The target was the RQC P-site tRNA stabilizing factor from Bacillota.

Target sequence: MRLDKYLKTARILKRREAAKELALQSRIWINDRIAKPSSEVHIGDQIRIRFGYRLLEIQVMDIQKQVSKQNAQTLFEVIKEEKIDEED

Starting minibinder sequence: ESAVTRAVKREVDSLAKEMAEVVENSPFEVYSQEELDRIFQHIRRLLGRAMRAEKLAKRDGVLTKDLRRRIVGIKNILMDLFLRVHALQ

Folding the sequences together gives this model.
Amino acid sequence: MRLDKYLKTARILKRREAAKELALQSRIWINDRIAKPSSEVHIGDQIRIRFGYRLLEIQVMDIQKQVSKQNAQTLFEVIKEEKIDEED
Amino acid sequence: ESAVTRAVKREVDSLAKEMAEVVENSPFEVYSQEELDRIFQHIRRLLGRAMRAEKLAKRDGVLTKDLRRRIVGIKNILMDLFLRVHALQ
Repeated sequence: MRLDKYLKTARILKRREAAKELALQSRIWINDRIAKPSSEVHIGDQIRIRFGYRLLEIQVMDIQKQVSKQNAQTLFEVIKEEKIDEED
Repeated sequence: ESAVTRAVKREVDSLAKEMAEVVENSPFEVYSQEELDRIFQHIRRLLGRAMRAEKLAKRDGVLTKDLRRRIVGIKNILMDLFLRVHALQ
């Protein structure tokens, strides 16, 4: 599944365009490598996302084309979440 | 100073002005979803222009330390504005 679609399906981002822009700005890594919007996501992948001043790291637990909002959290596990100083 | 250097500096100046206009229109909570979508797409266009300006300057060997710092700063501010708008959608 494309990275941008996965992040929207998992409700990590509300729009695929937001996921695409974050990836284009080198704000998303898959397994420690900078990702592209079209990057393929597989079960077991570690995805790291820089949301401005927040860093989120998840592990992909499942991939489904459609999930309810209630079930979206089953698609991933949060590994780490931390704040980043804006001055750097 | 080369024609490419002047063109890149002119584009960066224009981006800084347009970015400042977006900043002046914050906070974004007062806007409709249609207005937020227009702002969202506008910021995306500005980010694309900043990326293209950086690529051009790098390709032609005119990406000075100062110019790079300006472009990176603009991209960081635009990304922050972009995420603020996205959070309201």

Nothing was tested at the bench, and all structures and effects on binding are computed predictions.

The first step made four swaps in the binder: glutamate in place of Asp13 and isoleucine in place of Glu21 on helix 1, with leucine in place of Phe82 and aspartate in place of His86 on helix 3. The old contacts were unknown, since the starting design could not be placed reliably. The set was predicted to be strongly beneficial and became the template. Asp86 hydrogen-bonded to the backbone of target Lys14 and Arg15, Leu82 rested against target Glu21, and the helix 1 swaps made no lasting contact. Asp86 may have supplied an anchor, though this step did not isolate it.

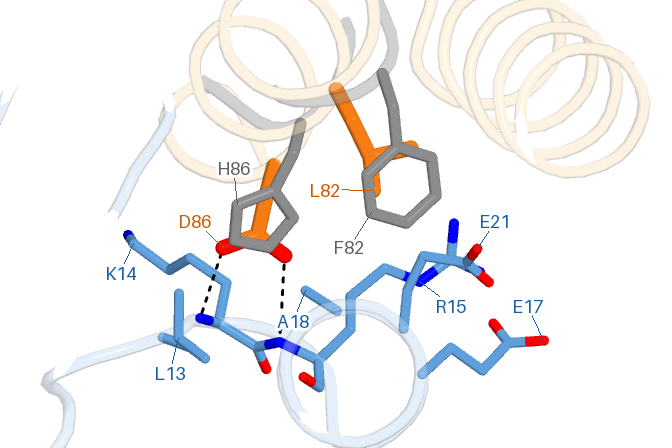
Aspartate in place of His86 and leucine in place of Phe82 near target Lys14, Arg15 and Glu21, with old side chains gray, new ones orange and target residues blue. These views use one predicted model apiece and draw its polar contacts as dashes; a bond that most other predictions lack is treated as absent in the text.

The second step put serine in place of Asp86, which, besides its backbone bonds, lay against target Lys14 and Ala18. This was computed to be highly unfavorable. Serine only grazed the site. It was probably too short to reach the backbone, and it lacked the negative charge that suits amide NH groups in a basic loop.

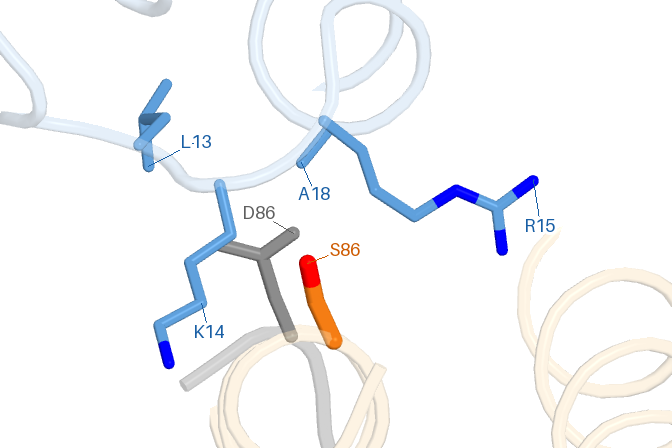
Serine in place of Asp86, beside target Lys14, Arg15 and Ala18.

Next, helix 3 received leucine in place of Arg69, phenylalanine in place of Leu82, valine in place of Leu83 and asparagine in place of Asp86. Arg69 had brushed target Glu87, the leucines had met target Glu21 and Phe51, and Asp86 had held the basic loop. The variant was predicted to bind much worse. Phe82 reached target Ala18, Glu21 and Leu22, while Asn86 kept the bond to target Lys14 but lost that to Arg15. A neutral amide may grip this loop less well, although the other swaps could share the blame.

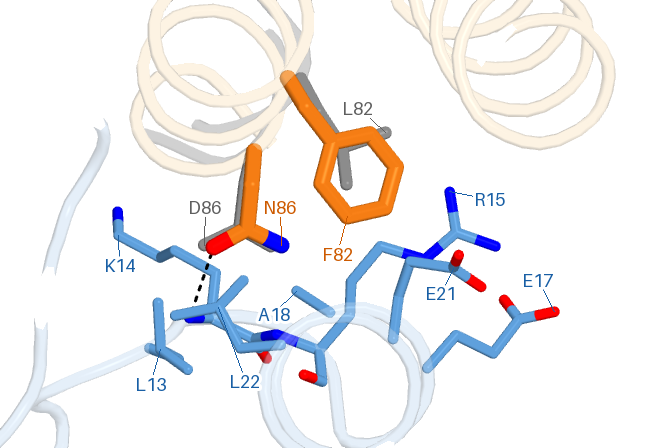
Asparagine in place of Asp86 and phenylalanine in place of Leu82, near target Lys14, Arg15 and Glu21.

The fourth step combined glutamine in place of Arg44, arginine in place of Leu47, glutamine in place of Lys75 and serine in place of the loop-binding Asp86. On helix 2, Arg44 had formed salt bridges with target Glu17 and Glu21, and Leu47 had leaned on the latter. Lys75 had skimmed target Gln25 and Arg27. These swaps were expected to hurt badly. No dependable complex emerged, and because Ser86 was already costly alone, the part played by the others was unclear.

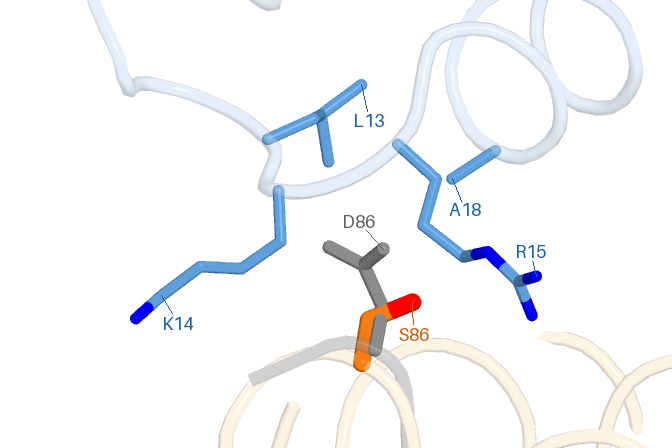
Serine in place of Asp86, laid onto the template's pose near target Lys14 and Arg15.

Helix 2 then took methionine in place of Phe40, lysine in place of Gln41, leucine in place of the salt-bridging Arg44 and asparagine in place of Met51. Phe40 had covered target Arg15, Glu17 and Ala18, Gln41 had hydrogen-bonded to target Glu17, and Met51 had grazed target Leu24 and Gln25. The combination was predicted to be deleterious. Met40 retained only target Arg15, Lys41 found no stable partner, and Leu44 touched target Glu21 without pairing its charge. Leaving the target's glutamates without these polar partners was a plausible cause.

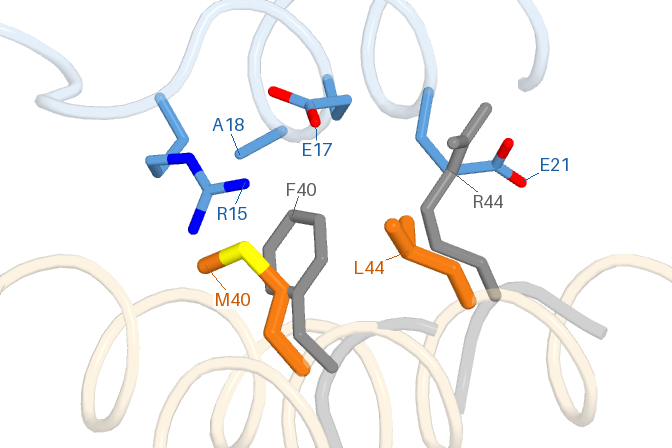
Leucine in place of Arg44 and methionine in place of Phe40, near target Arg15, Glu17 and Glu21.

The sixth step introduced histidine in place of Arg44, aspartate in place of Asn76, histidine in place of Leu83 and glutamate in place of Ala87. Arg44 had paired with the target's glutamates, and Asn76 had hydrogen-bonded to target Arg27 and touched Tyr53. Leu83 had met target Phe51, and Ala87 had brushed target Lys14. The set was predicted to be severely damaging. The binder could not be placed with confidence, so contacts offered no explanation.

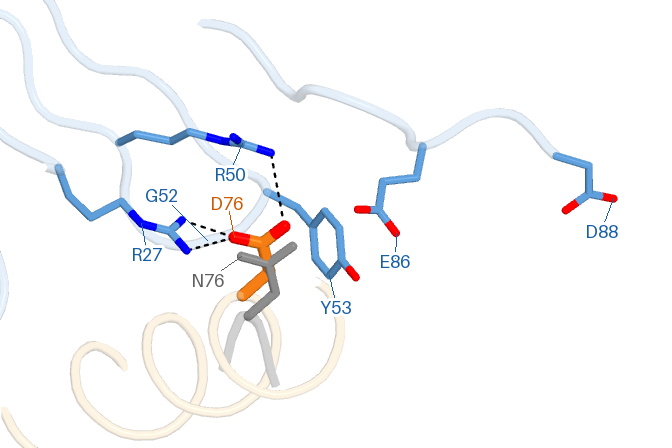
Aspartate in place of Asn76, with target Arg27, Arg50 and Tyr53.

Lysine in place of Val30 followed, at a binder loop position with no lasting target contact. The swap was computed to be favorable and entered the template. Lys30 also stayed clear of the target, so contacts did not explain the gain. An exposed loop may simply suit a charged residue better.

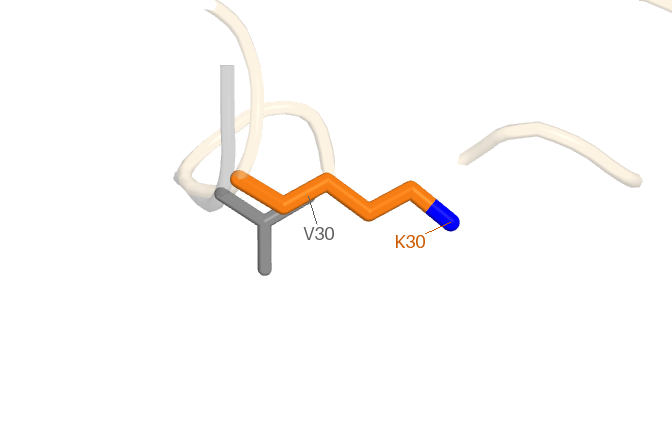
Lysine in place of Val30, with no target residue near enough to draw.

The eighth step put lysine in place of Met19 on helix 1, isoleucine in place of Val62 in a loop and lysine in place of Arg84 on helix 3. None had steadily touched the target. Predicted to be advantageous together, all three were carried forward. They remained outside the interface, but Leu47 gained a backbone hydrogen bond with target Gln25, and Asp80 bonded to the backbone of target Gly52. This suggested an indirect adjustment in how the binder sat.

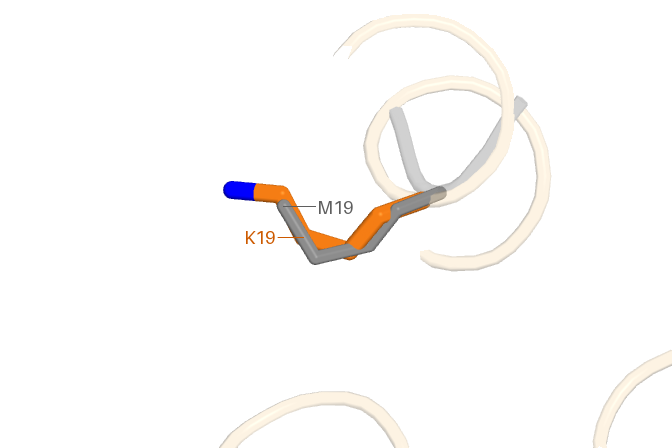
Lysine in place of Met19, with no target residue close enough to show.

The ninth step tried glutamine in place of Asn76, which in this template hydrogen-bonded to target Arg27 and Glu86 and nestled against target Gly52 and Tyr53. The design was predicted to bind far worse. Gln76 merely brushed target Arg27, and the Leu47 backbone bond vanished. Since the amide group was conserved, the extra methylene probably carried it out of position.

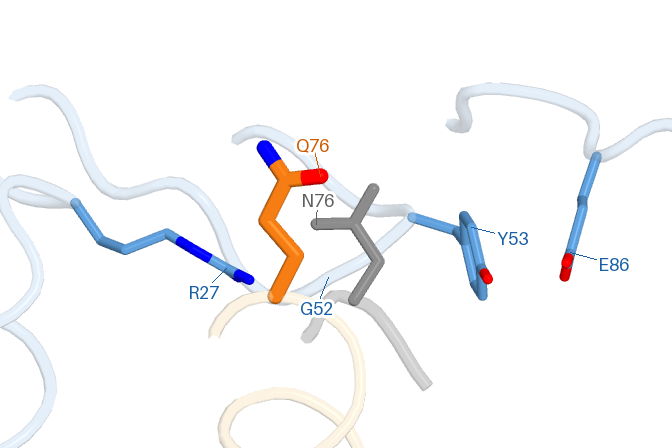
Glutamine in place of Asn76, among target Arg27, Gly52, Tyr53 and Glu86.

Alanine in place of Phe40 then removed the ring lying across target Arg15, Glu17 and Ala18. This swap was expected to hurt. Ala40 made no steady contact, and both Gln41 and Arg44 lost their polar links to target Glu17. The ring apparently supplied packing and also helped position its neighbors.

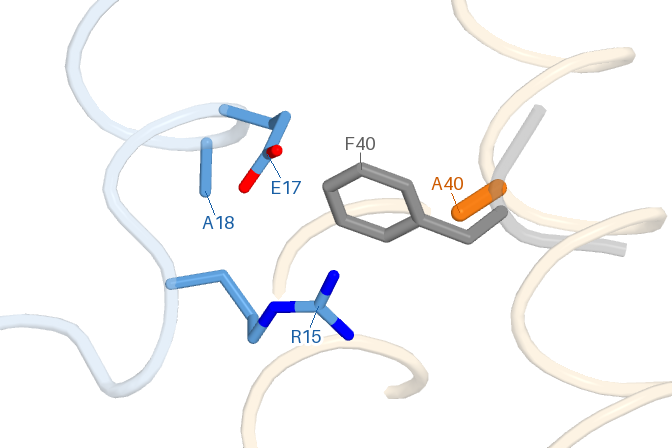
Alanine in place of Phe40, facing target Arg15, Glu17 and Ala18.

The eleventh step used methionine in place of that same Phe40, phenylalanine in place of Met51 and tyrosine in place of Met79. Met51 had rested on target Gln25, while Met79 had fitted among target Leu22, Gln25, Arg27 and Gly52. The result was computed to be very unfavorable, and no trustworthy pose was found. A rigid ring may not fit where flexible Met79 did, but that swap was not tested alone.

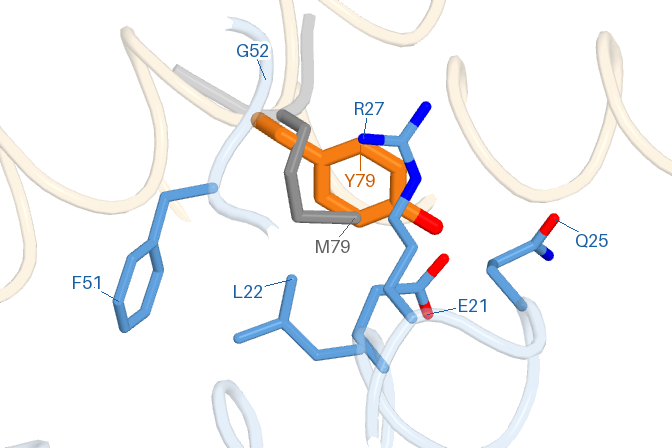
Tyrosine in place of Met79, with target Leu22, Gln25, Arg27 and Gly52.

Glutamine in place of Leu83 altered the helix 3 residue lying against target Phe51. The swap was predicted to be neutral and was not kept. Gln83 preserved that contact and hydrogen-bonded to target Arg54, while Met79 and Asp86 each lost some packing. The gains and losses may have cancelled.

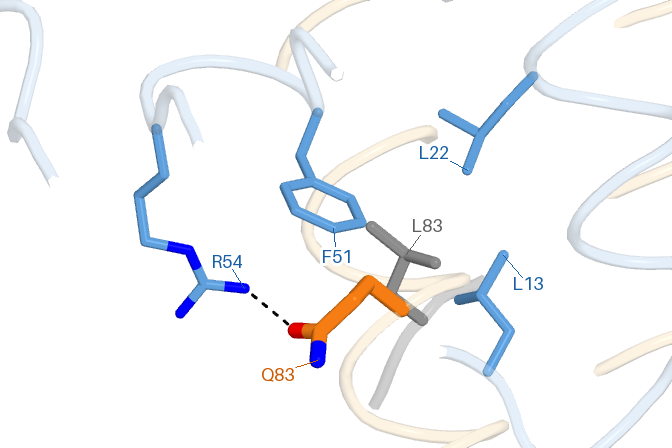
Glutamine in place of Leu83, near target Phe51 and Arg54.

The thirteenth step brought lysine in place of Arg44, serine in place of Gly48, lysine in place of Arg69 and aspartate in place of Asn76. Arg44 had bridged target Glu17 and Glu21, and Asn76 had linked target Arg27 and Glu86. Gly48 had skimmed target Gln25, and Arg69 the target's acidic tail. The set was predicted to be strongly deleterious. Lys44 paired only with target Glu17. Asp76 gained salt bridges to target Arg27 and Arg50 but lost target Glu86 and Gly52. Aspartate cannot donate hydrogen bonds as asparagine does, and lysine lacks arginine's broad head, so either swap could have contributed.

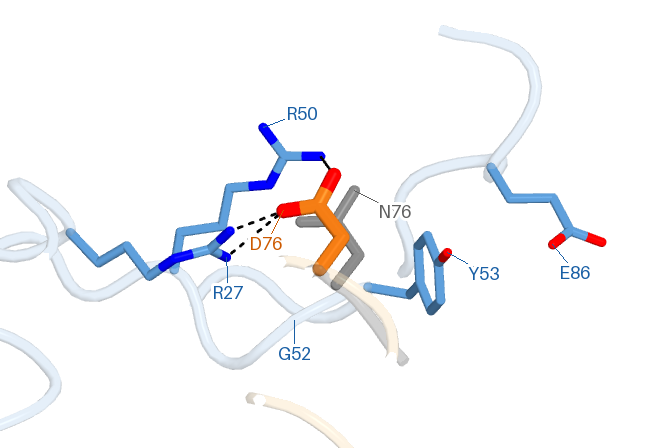
Aspartate in place of Asn76, among target Arg27, Arg50, Tyr53 and Glu86.

At the binder's C-terminus came glutamate in place of Gln89, which had hydrogen-bonded to target Arg15. It was predicted to be tolerated without benefit, so the template stood. Glu89 lay against target Lys14 and Arg15 but lost the hydrogen bond and formed no salt bridge. A chain end may be too mobile to profit from the complementary charge.

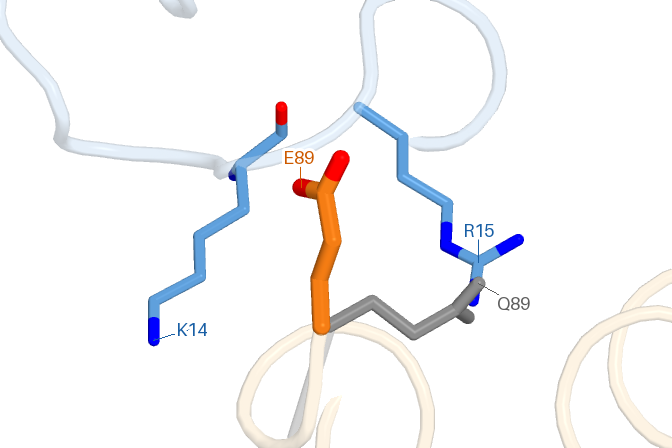
Glutamate in place of Gln89, beside target Lys14 and Arg15.

The fifteenth step set tyrosine in place of Met51, glycine in place of Lys75 and histidine in place of Leu82. Met51 had met target Gln25, Lys75 had grazed target Gln25 and Arg27, and Leu82 had touched target Glu21. This variant was predicted to bind much worse. Tyr51 and His82 kept the same partners, so contacts explained little. Glycine may have loosened helix 3, or the rings may have fitted poorly.

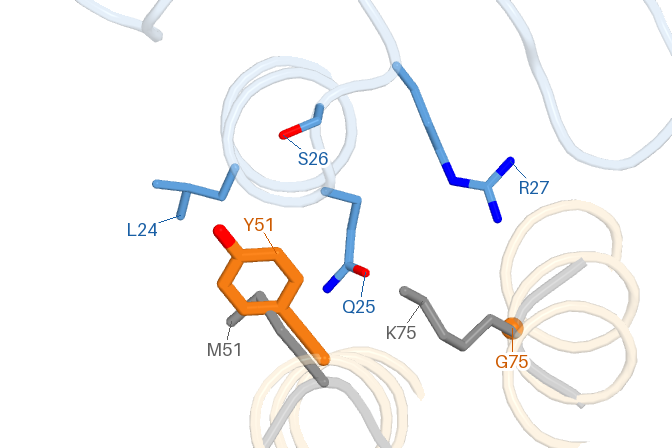
Tyrosine in place of Met51 and glycine in place of Lys75, near target Gln25 and Arg27.

The sixteenth step joined alanine in place of Gly48, proline in place of Arg69, phenylalanine in place of Val72 and glutamate in place of Lys75. All had made only glancing contacts, around target Gln25, Arg27 or the acidic tail. The swaps were computed to be highly unfavorable. Phe72 settled against target Glu86, Pro69 made no stable contact, and Arg44 lost its packing against target Glu21. Proline may have distorted helix 3, though its effect was not isolated.

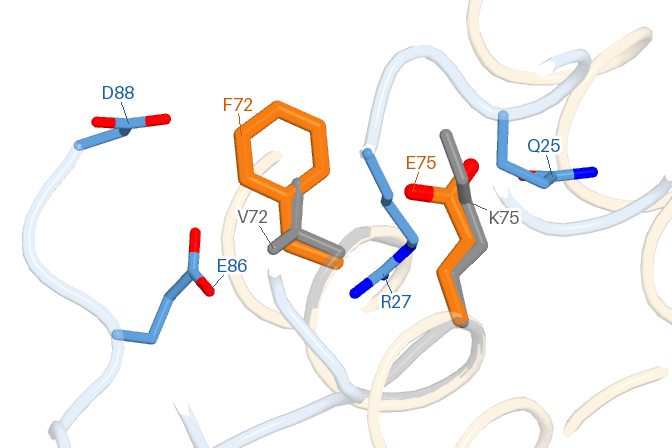
Phenylalanine in place of Val72 and glutamate in place of Lys75, near target Gln25, Arg27 and Glu86.

The best design was the template from the eighth step, predicted to bind far better than the start. It carried Glu13, Lys19, Ile21, Lys30, Ile62, Leu82, Lys84 and Asp86.

Its sequence: ESAVTRAVKREVESLAKEKAIVVENSPFEKYSQEELDRIFQHIRRLLGRAMRAEKLAKRDGILTKDLRRRIVGIKNILMDLLLKVDALQ

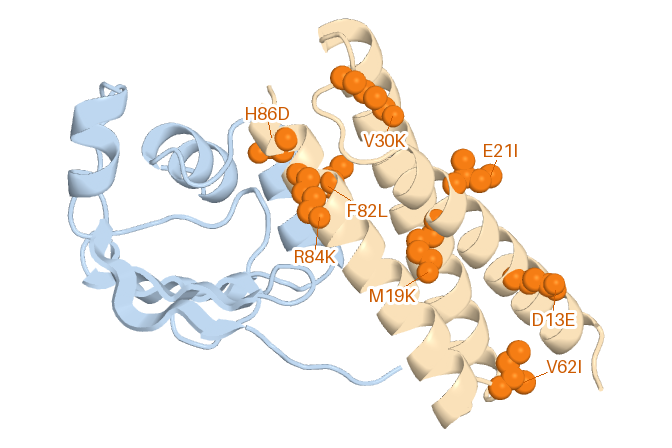
The whole final complex, with the target pale blue, the binder pale orange and side chains that differ from the start as orange spheres.

For this target, the predictions favored an interface on binder helices 2 and 3. Single swaps gave the firmest support to aspartate at 86 for the backbone of target Lys14 and Arg15, asparagine at 76 between target Arg27 and Glu86, and a large hydrophobic ring at 40. Contacts and combined swaps pointed more tentatively to arginine at 44 and glutamine at 41 facing the target's helical glutamates, aspartate at 80 for the backbone of target Gly52 and Tyr53, and leucine or methionine at 47, 51, 79 and 82. Position 83 accepted glutamine and 89 accepted glutamate, while some swaps outside the interface were predicted to help. The predictions argued against shrinking residues 40 or 86 and against lengthening residue 76. Less certainly, they disfavored replacing Arg44, adding rings at 51, 79 or 82, and putting glycine or proline into helix 3.